Side chain changes in a minibinder against a cyanobacterial helicase-like domain

The binder covers a largely hydrophobic surface on a DNA2/NAM7 helicase-like C-terminal domain-containing protein from Cyanophyceae. The surface has a floor of strands, bordered by loops and a helical stretch with some polar side chains. The third and fourth helices of the 89-residue binder lie against it. Every structure and outcome here is computed: a model's score for the interface judges each candidate, and nothing is measured.

Target sequence: MYFRHVPNGIYDRGGRRDNRREAAIVAQLALEHVQQVPKLSLGIIAFSEAQADAIQEQIEILGREHSDLEAFCSDSSPQFFLKALENVQGDERDVILLSVGYARDDKGKLSLNFGPLNKQGGERRLNVAVTRAKNKITLVFSIRAGDIRLLA

Starting binder, the first lead: GLEKELKALQKEASKIKPGDKKAFKKFLKKGKKFLEKLRKNPDKYSKPLRDRSRNAMLLILYRAAVKVGSNELILMVFALMAKEMEANQ

Each candidate is made from the current lead and compared with it. Changes are always in the binder, and the residues they touch are the target's.

The first candidate is L75V/M81Y/A82M, all in helix 4. Binder L75 sits among target L110, L112, I143 and L151, M81 lies on F3, L139 and F141, and A82 fits against H5, F141, R144 and A145. The candidate scores far below the start and is dropped. The model cannot place it reliably, so there are no new contacts to read. Larger side chains at 81 and 82 may crowd the strands, but the changes cannot be separated.

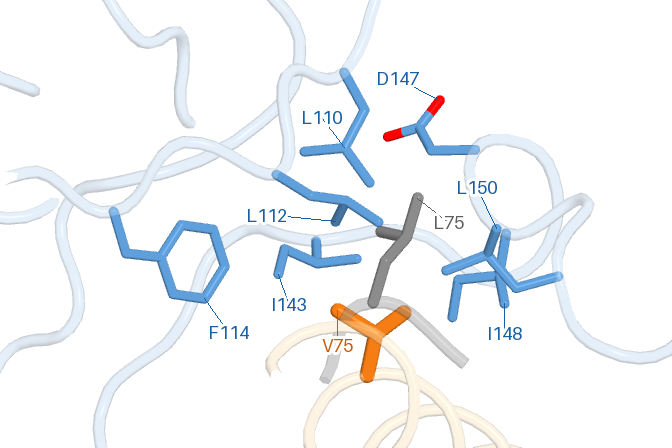
L75V near target L110, L112, F114 and I143, with the old side chain gray, the new one orange and target residues blue. In every panel, a dashed line is a polar contact in that particular model; some don't hold up in repeat predictions, and the text doesn't count them.

Next is R63Y/F78I/M85F. Binder R63 hydrogen bonds to target N127, F78 nestles among V100, F114, F141 and I143, and M85 covers F3, H5 and F141. The predicted loss is large, and the start remains the lead. Again the binder's position is too uncertain to describe. Removing an aromatic ring from a hydrophobic hollow is one possible cause, and adding rigid rings at 63 and 85 is another.

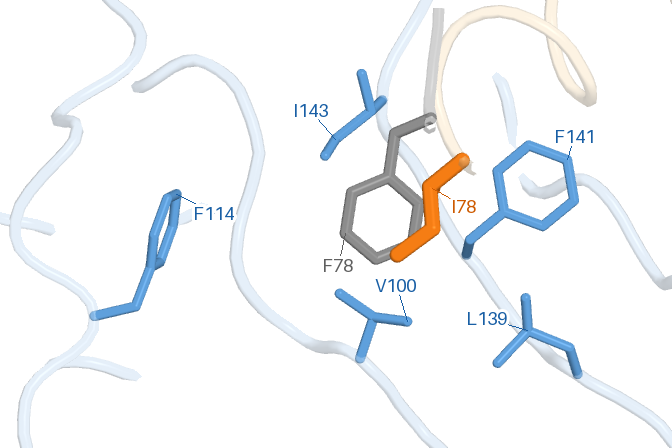
F78I among target V100, F114, L139, F141 and I143.

L58I/L59F changes neighbors in helix 3, where L58 touches target F3 and L59 touches M1. This is expected to be a weaker binder and is set aside. I58 still meets F3, and F59 reaches V130 as well as M1. Target L139 trades its contact with binder M81 for one with Y62. The contacts do not explain the loss, though isoleucine, branched near the backbone, generally suits a helix less well than leucine.

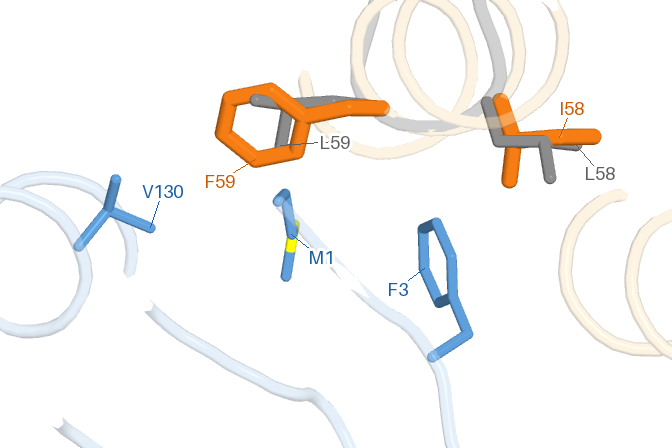
L58I and L59F beside target M1, F3 and V130.

L59F/L75A/A79K follows. In the lead, binder L59 touches target M1, L75 meets L110, L112, I143 and L151, and A79 touches only A145. The candidate scores above the start and becomes the current lead. F59 spans M1 and V130, while the small A75 lies against F114 and I148. K79 runs along A145 and I148 and hydrogen bonds to the I148 backbone. Binder E86 now meets H5 and bonds to the backbone of A145, although binder N71, M76 and A82 lose touch with F114, I148 and H5, respectively. Helix 4 seems to settle differently, with lysine offering a greasy stem and a polar tip to the target's loop. No single change can take the credit.

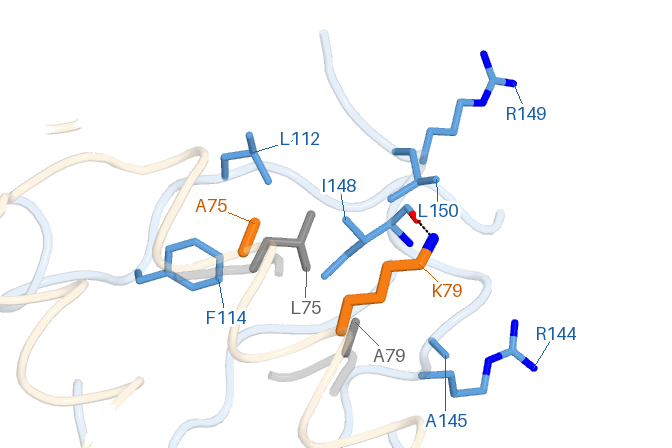
L75A and A79K with target L112, F114, A145 and I148.

Y62L/R63Q alters the part of helix 3 facing the target's helical stretch. Binder Y62 rests on L117 and L126, and R63 hydrogen bonds to N127. The result is a predicted gain, and both changes join the lead. L62 keeps only L126, Q63 preserves the N127 bond, and binder F59 now also reaches L126. Binder V66 leaves L126, M81 leaves L139, and N71 loses its bond to the L112 backbone. Smaller side chains may let the helix sit more comfortably, but the contacts alone do not make the gain obvious.

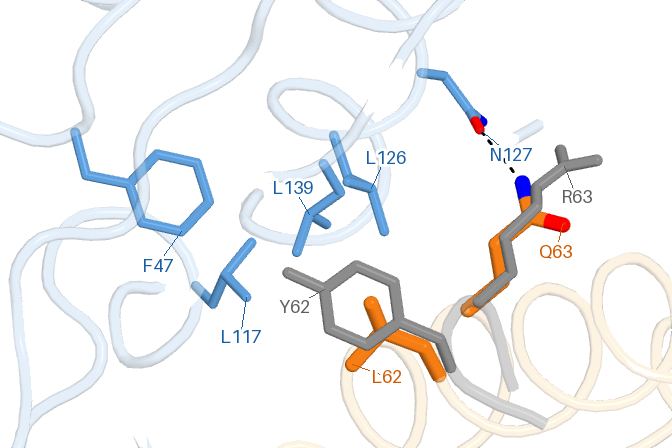
Y62L and R63Q facing target L117, L126 and N127.

The next candidate is K67R/F78M/A82I. In the current lead, K67 lies against target E123, F78 touches V100, F114, L117, F141 and I143, and A82 meets R144 and A145. By the model it is much less likely to bind, so the lead stands. R67 forms a salt bridge with E123, and I82 adds H5 and F141, but M78 retains only F114. A flexible methionine probably fills the hollow less well than the ring, and the added contacts do not appear to compensate.

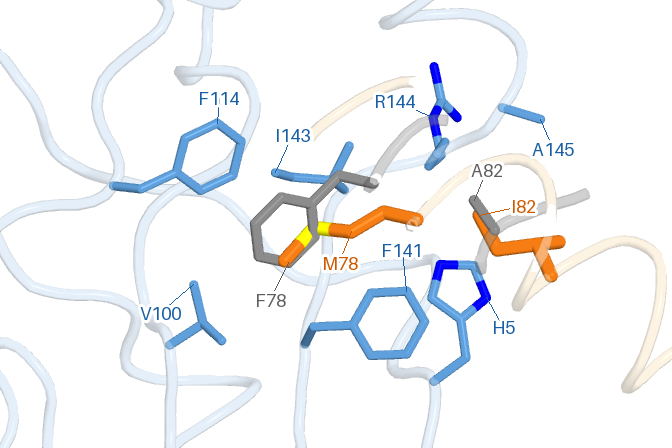
F78M and A82I near target H5, V100, F114, F141, I143 and A145.

N71D/F78A/A82T starts from N71 against target L112 and N118, F78 in its hydrophobic hollow, and A82 against R144 and A145. It scores far below the lead and is discarded. D71 gains hydrogen bonds to N118 and the F114 backbone, and T82 bonds to the I143 backbone. However, A78 touches only I143, and binder M85 pulls away from H5 and F141. New polar bonds at the margins seem a poor exchange for an emptied center.

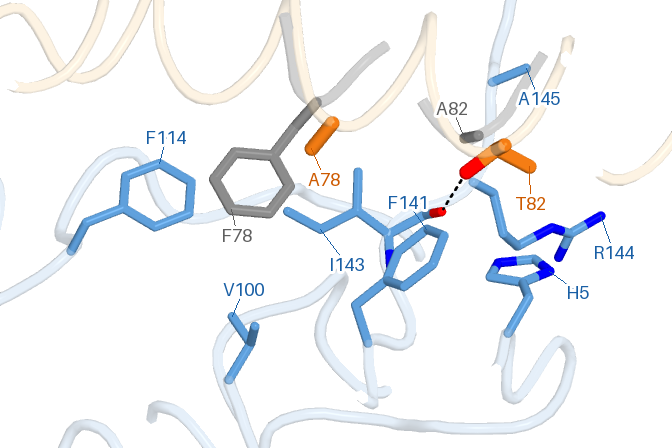
F78A and A82T near target H5, V100, F114, F141, I143 and A145.

Q63R/I74V restores the arginine where Q63 bonds to target N127, and trims I74, which touches F114. It scores about level with the lead, which is kept. R63 holds the N127 bond and adds a salt bridge to E123, while V74 still meets F114. An exposed salt bridge competes with water, which may be why it brings no evident benefit. The tie also hints that Y62L mattered more than R63Q earlier, though I74V clouds the comparison.

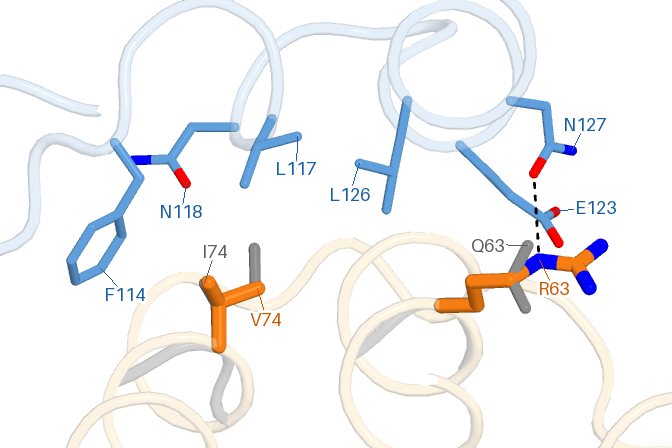
Q63R and I74V with target F114, E123, L126 and N127.

In F59L/I74Q, the outgoing F59 touches target M1, L126 and V130, and I74 touches F114. The pair is expected to hurt and is not kept. L59 holds M1 and V130 but misses L126. Q74 stays against F114 and bonds to the L117 backbone, while binder Q63 loses its N127 bond and F78 loses F141. Either the shorter reach at 59 or a polar group beside the target's aromatic ring could be responsible.

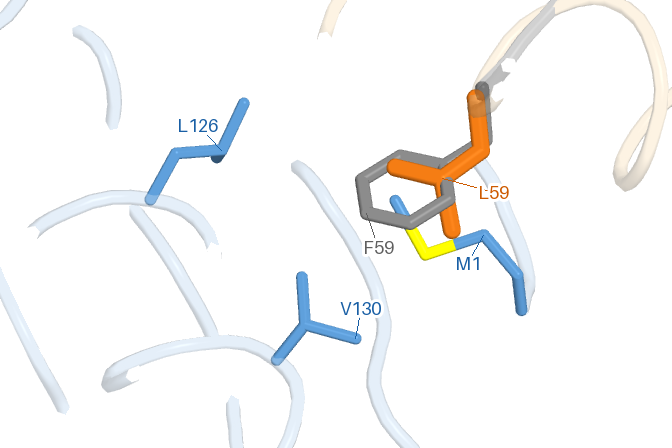
F59L beside target M1, L126 and V130.

N55R/F59L/F78L comes next. Binder N55 bonds to the backbone of target M1 and touches F3, F59 spans M1, L126 and V130, and F78 occupies the hollow. This is expected to be a much weaker binder, and the lead is unchanged. R55 bonds to Y2 instead of M1 and stays on F3. L59 keeps only M1, and L78 only F114 and I143. Leucine is hydrophobic, but it apparently cannot cover as much of either patch as phenylalanine.

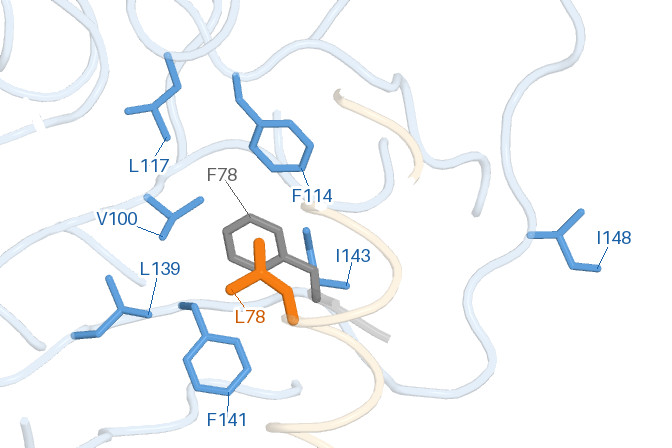
F78L among target V100, F114, L117, F141 and I143.

F78Y/K79W adds a hydroxyl to the ring that sits among target V100, F114, L117, F141 and I143, and replaces the lysine that lines A145 and I148. The outcome is a large predicted loss, so neither change stays. Y78 touches only F114 and I143. W79 keeps A145 and I148 but lacks the bond to the I148 backbone, and binder Q63 loses its bond to N127. The hollow may have no room or partner for a hydroxyl, though the tryptophan could share the blame.

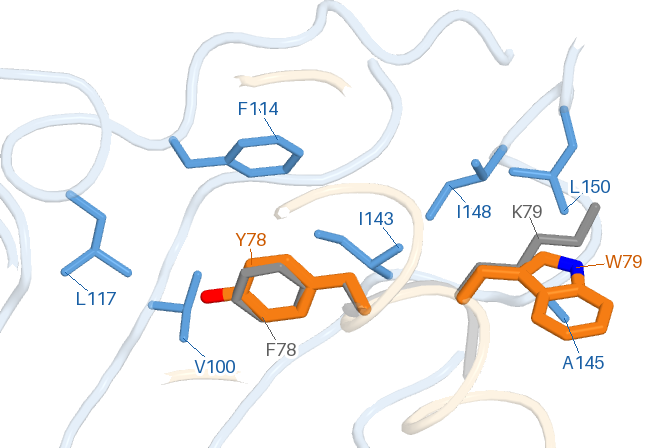
F78Y and K79W with target V100, F114, I143, A145 and I148.

A75M/M81Y enlarges A75, which touches target F114 and I148, and puts a ring in place of M81, which lies on F3 and F141. The model finds it far less likely to bind, and it is dropped. M75 extends to L110, L112, F114 and R149, Y81 keeps F3 and F141, and binder E72 gains a salt bridge to R149. These contacts do not explain the loss. M81Y also appeared in the first candidate, which casts suspicion on a stiff tyrosine over the strands.

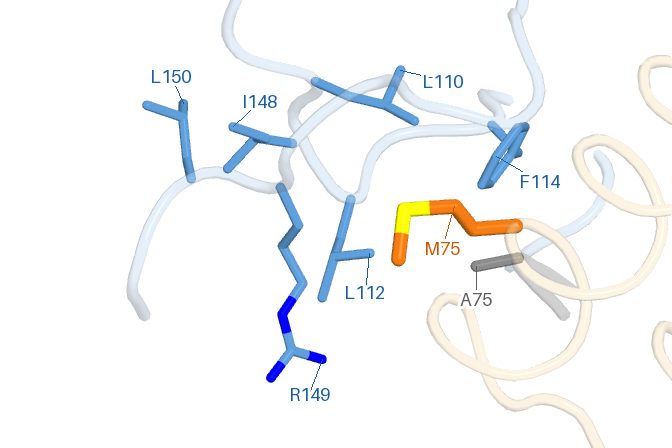
A75M near target L110, L112, F114, I148 and R149.

I74V/A82S makes small changes to I74, against target F114, and A82, against R144 and A145. The predicted effect is roughly neutral, and the lead stays. V74 and S82 keep those partners, S82 adds a bond to the A145 backbone, and binder E86 loses touch with H5. Serine seems small enough for this close approach. The larger residues tried at 82 all came with other changes, so a size limit is only an inference.

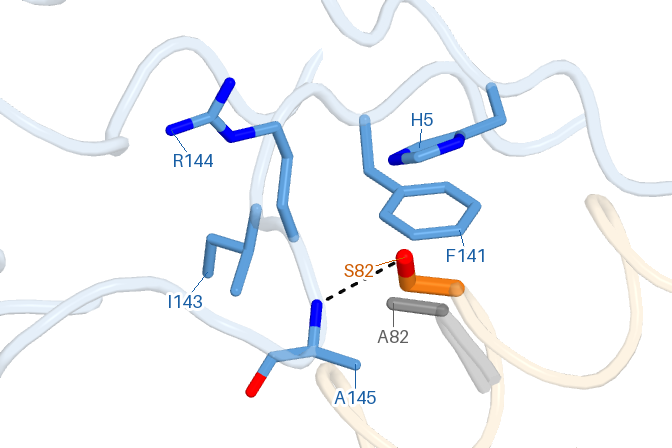
A82S beside target H5, F141, R144 and A145.

L62M/A75M puts methionine in place of L62, which touches target L126, and A75, which touches F114 and I148. It scores much the same as the lead and does not replace it. M62 only grazes L117 and L126, M75 again reaches L110, L112, F114 and R149, and binder F78 loses F141. Position 75 apparently has room for a long, flexible side chain, which points further toward M81Y as the trouble in A75M/M81Y.

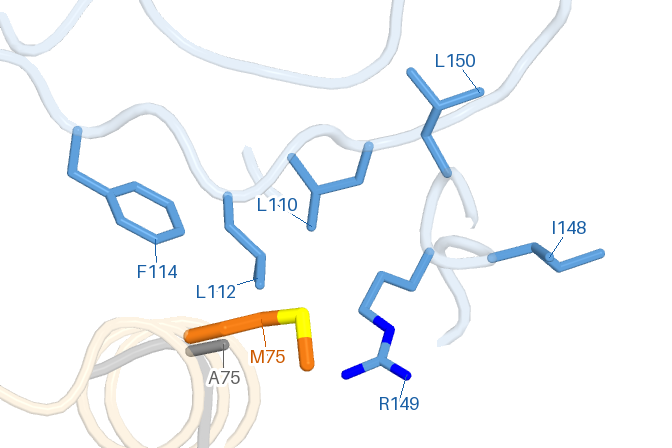
A75M alongside target L110, L112, F114, I148 and R149.

K67E/K79D reverses the charge of K67, which lies against target E123, and K79, which lines A145 and I148 and bonds to the I148 backbone. It scores below the lead and is not adopted. E67 puts a negative charge close to E123. The shorter D79 touches I148 and bonds to the G146 backbone, but gives up A145 and the I148 bond. Charge repulsion and reduced cover of the loop are both plausible causes.

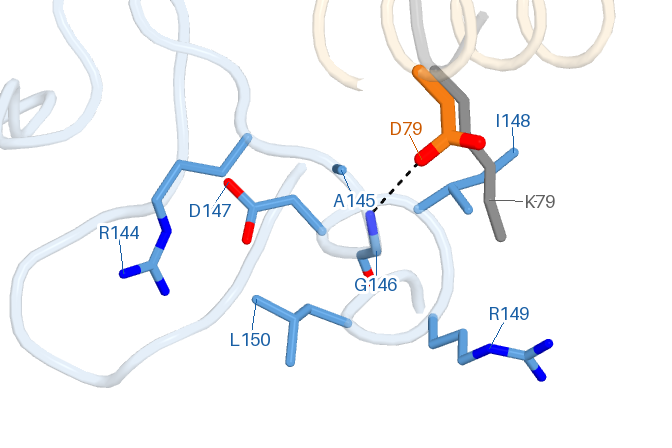
K79D near target A145, G146, D147 and I148.

The best design overall carries L59F/Y62L/R63Q/L75A/A79K. It scores far above the start, and the model is confident in its interface.

Final binder: GLEKELKALQKEASKIKPGDKKAFKKFLKKGKKFLEKLRKNPDKYSKPLRDRSRNAMLFILLQAAVKVGSNELIAMVFKLMAKEMEANQ

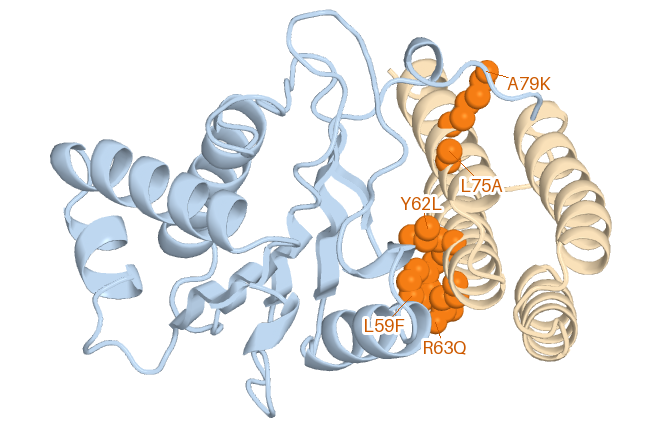
The whole final complex, with the target pale blue, the binder pale orange and side chains that differ from the start as orange spheres.

The predictions favor a binder built around F78, whose ring fills the hollow of target V100, F114, L117, F141 and I143. Every candidate replacing it, whether with isoleucine, methionine, alanine, leucine or tyrosine, has a large predicted loss, although each also carries other changes. Around it, the model favors flexible methionines at 81 and 85 over target F3 and F141, alanine or serine at 82, and isoleucine or valine at 74 against F114. Position 75 accepts alanine or methionine, and lysine at 79 offers both length and a hydrogen bond to the I148 backbone.

On helix 3, the favored set is N55 and L58 at the target's first residues, phenylalanine at 59 across M1, L126 and V130, and leucine or methionine at 62. Glutamine or arginine at 63 bonds to N127, and lysine at 67 faces E123. With the caution that no change is tested alone, the predictions argue against tyrosine at 81, bulk at 82, a polar residue at 74, acids at 67 and 79, and giving up central hydrophobic packing for extra polar bonds at the edge.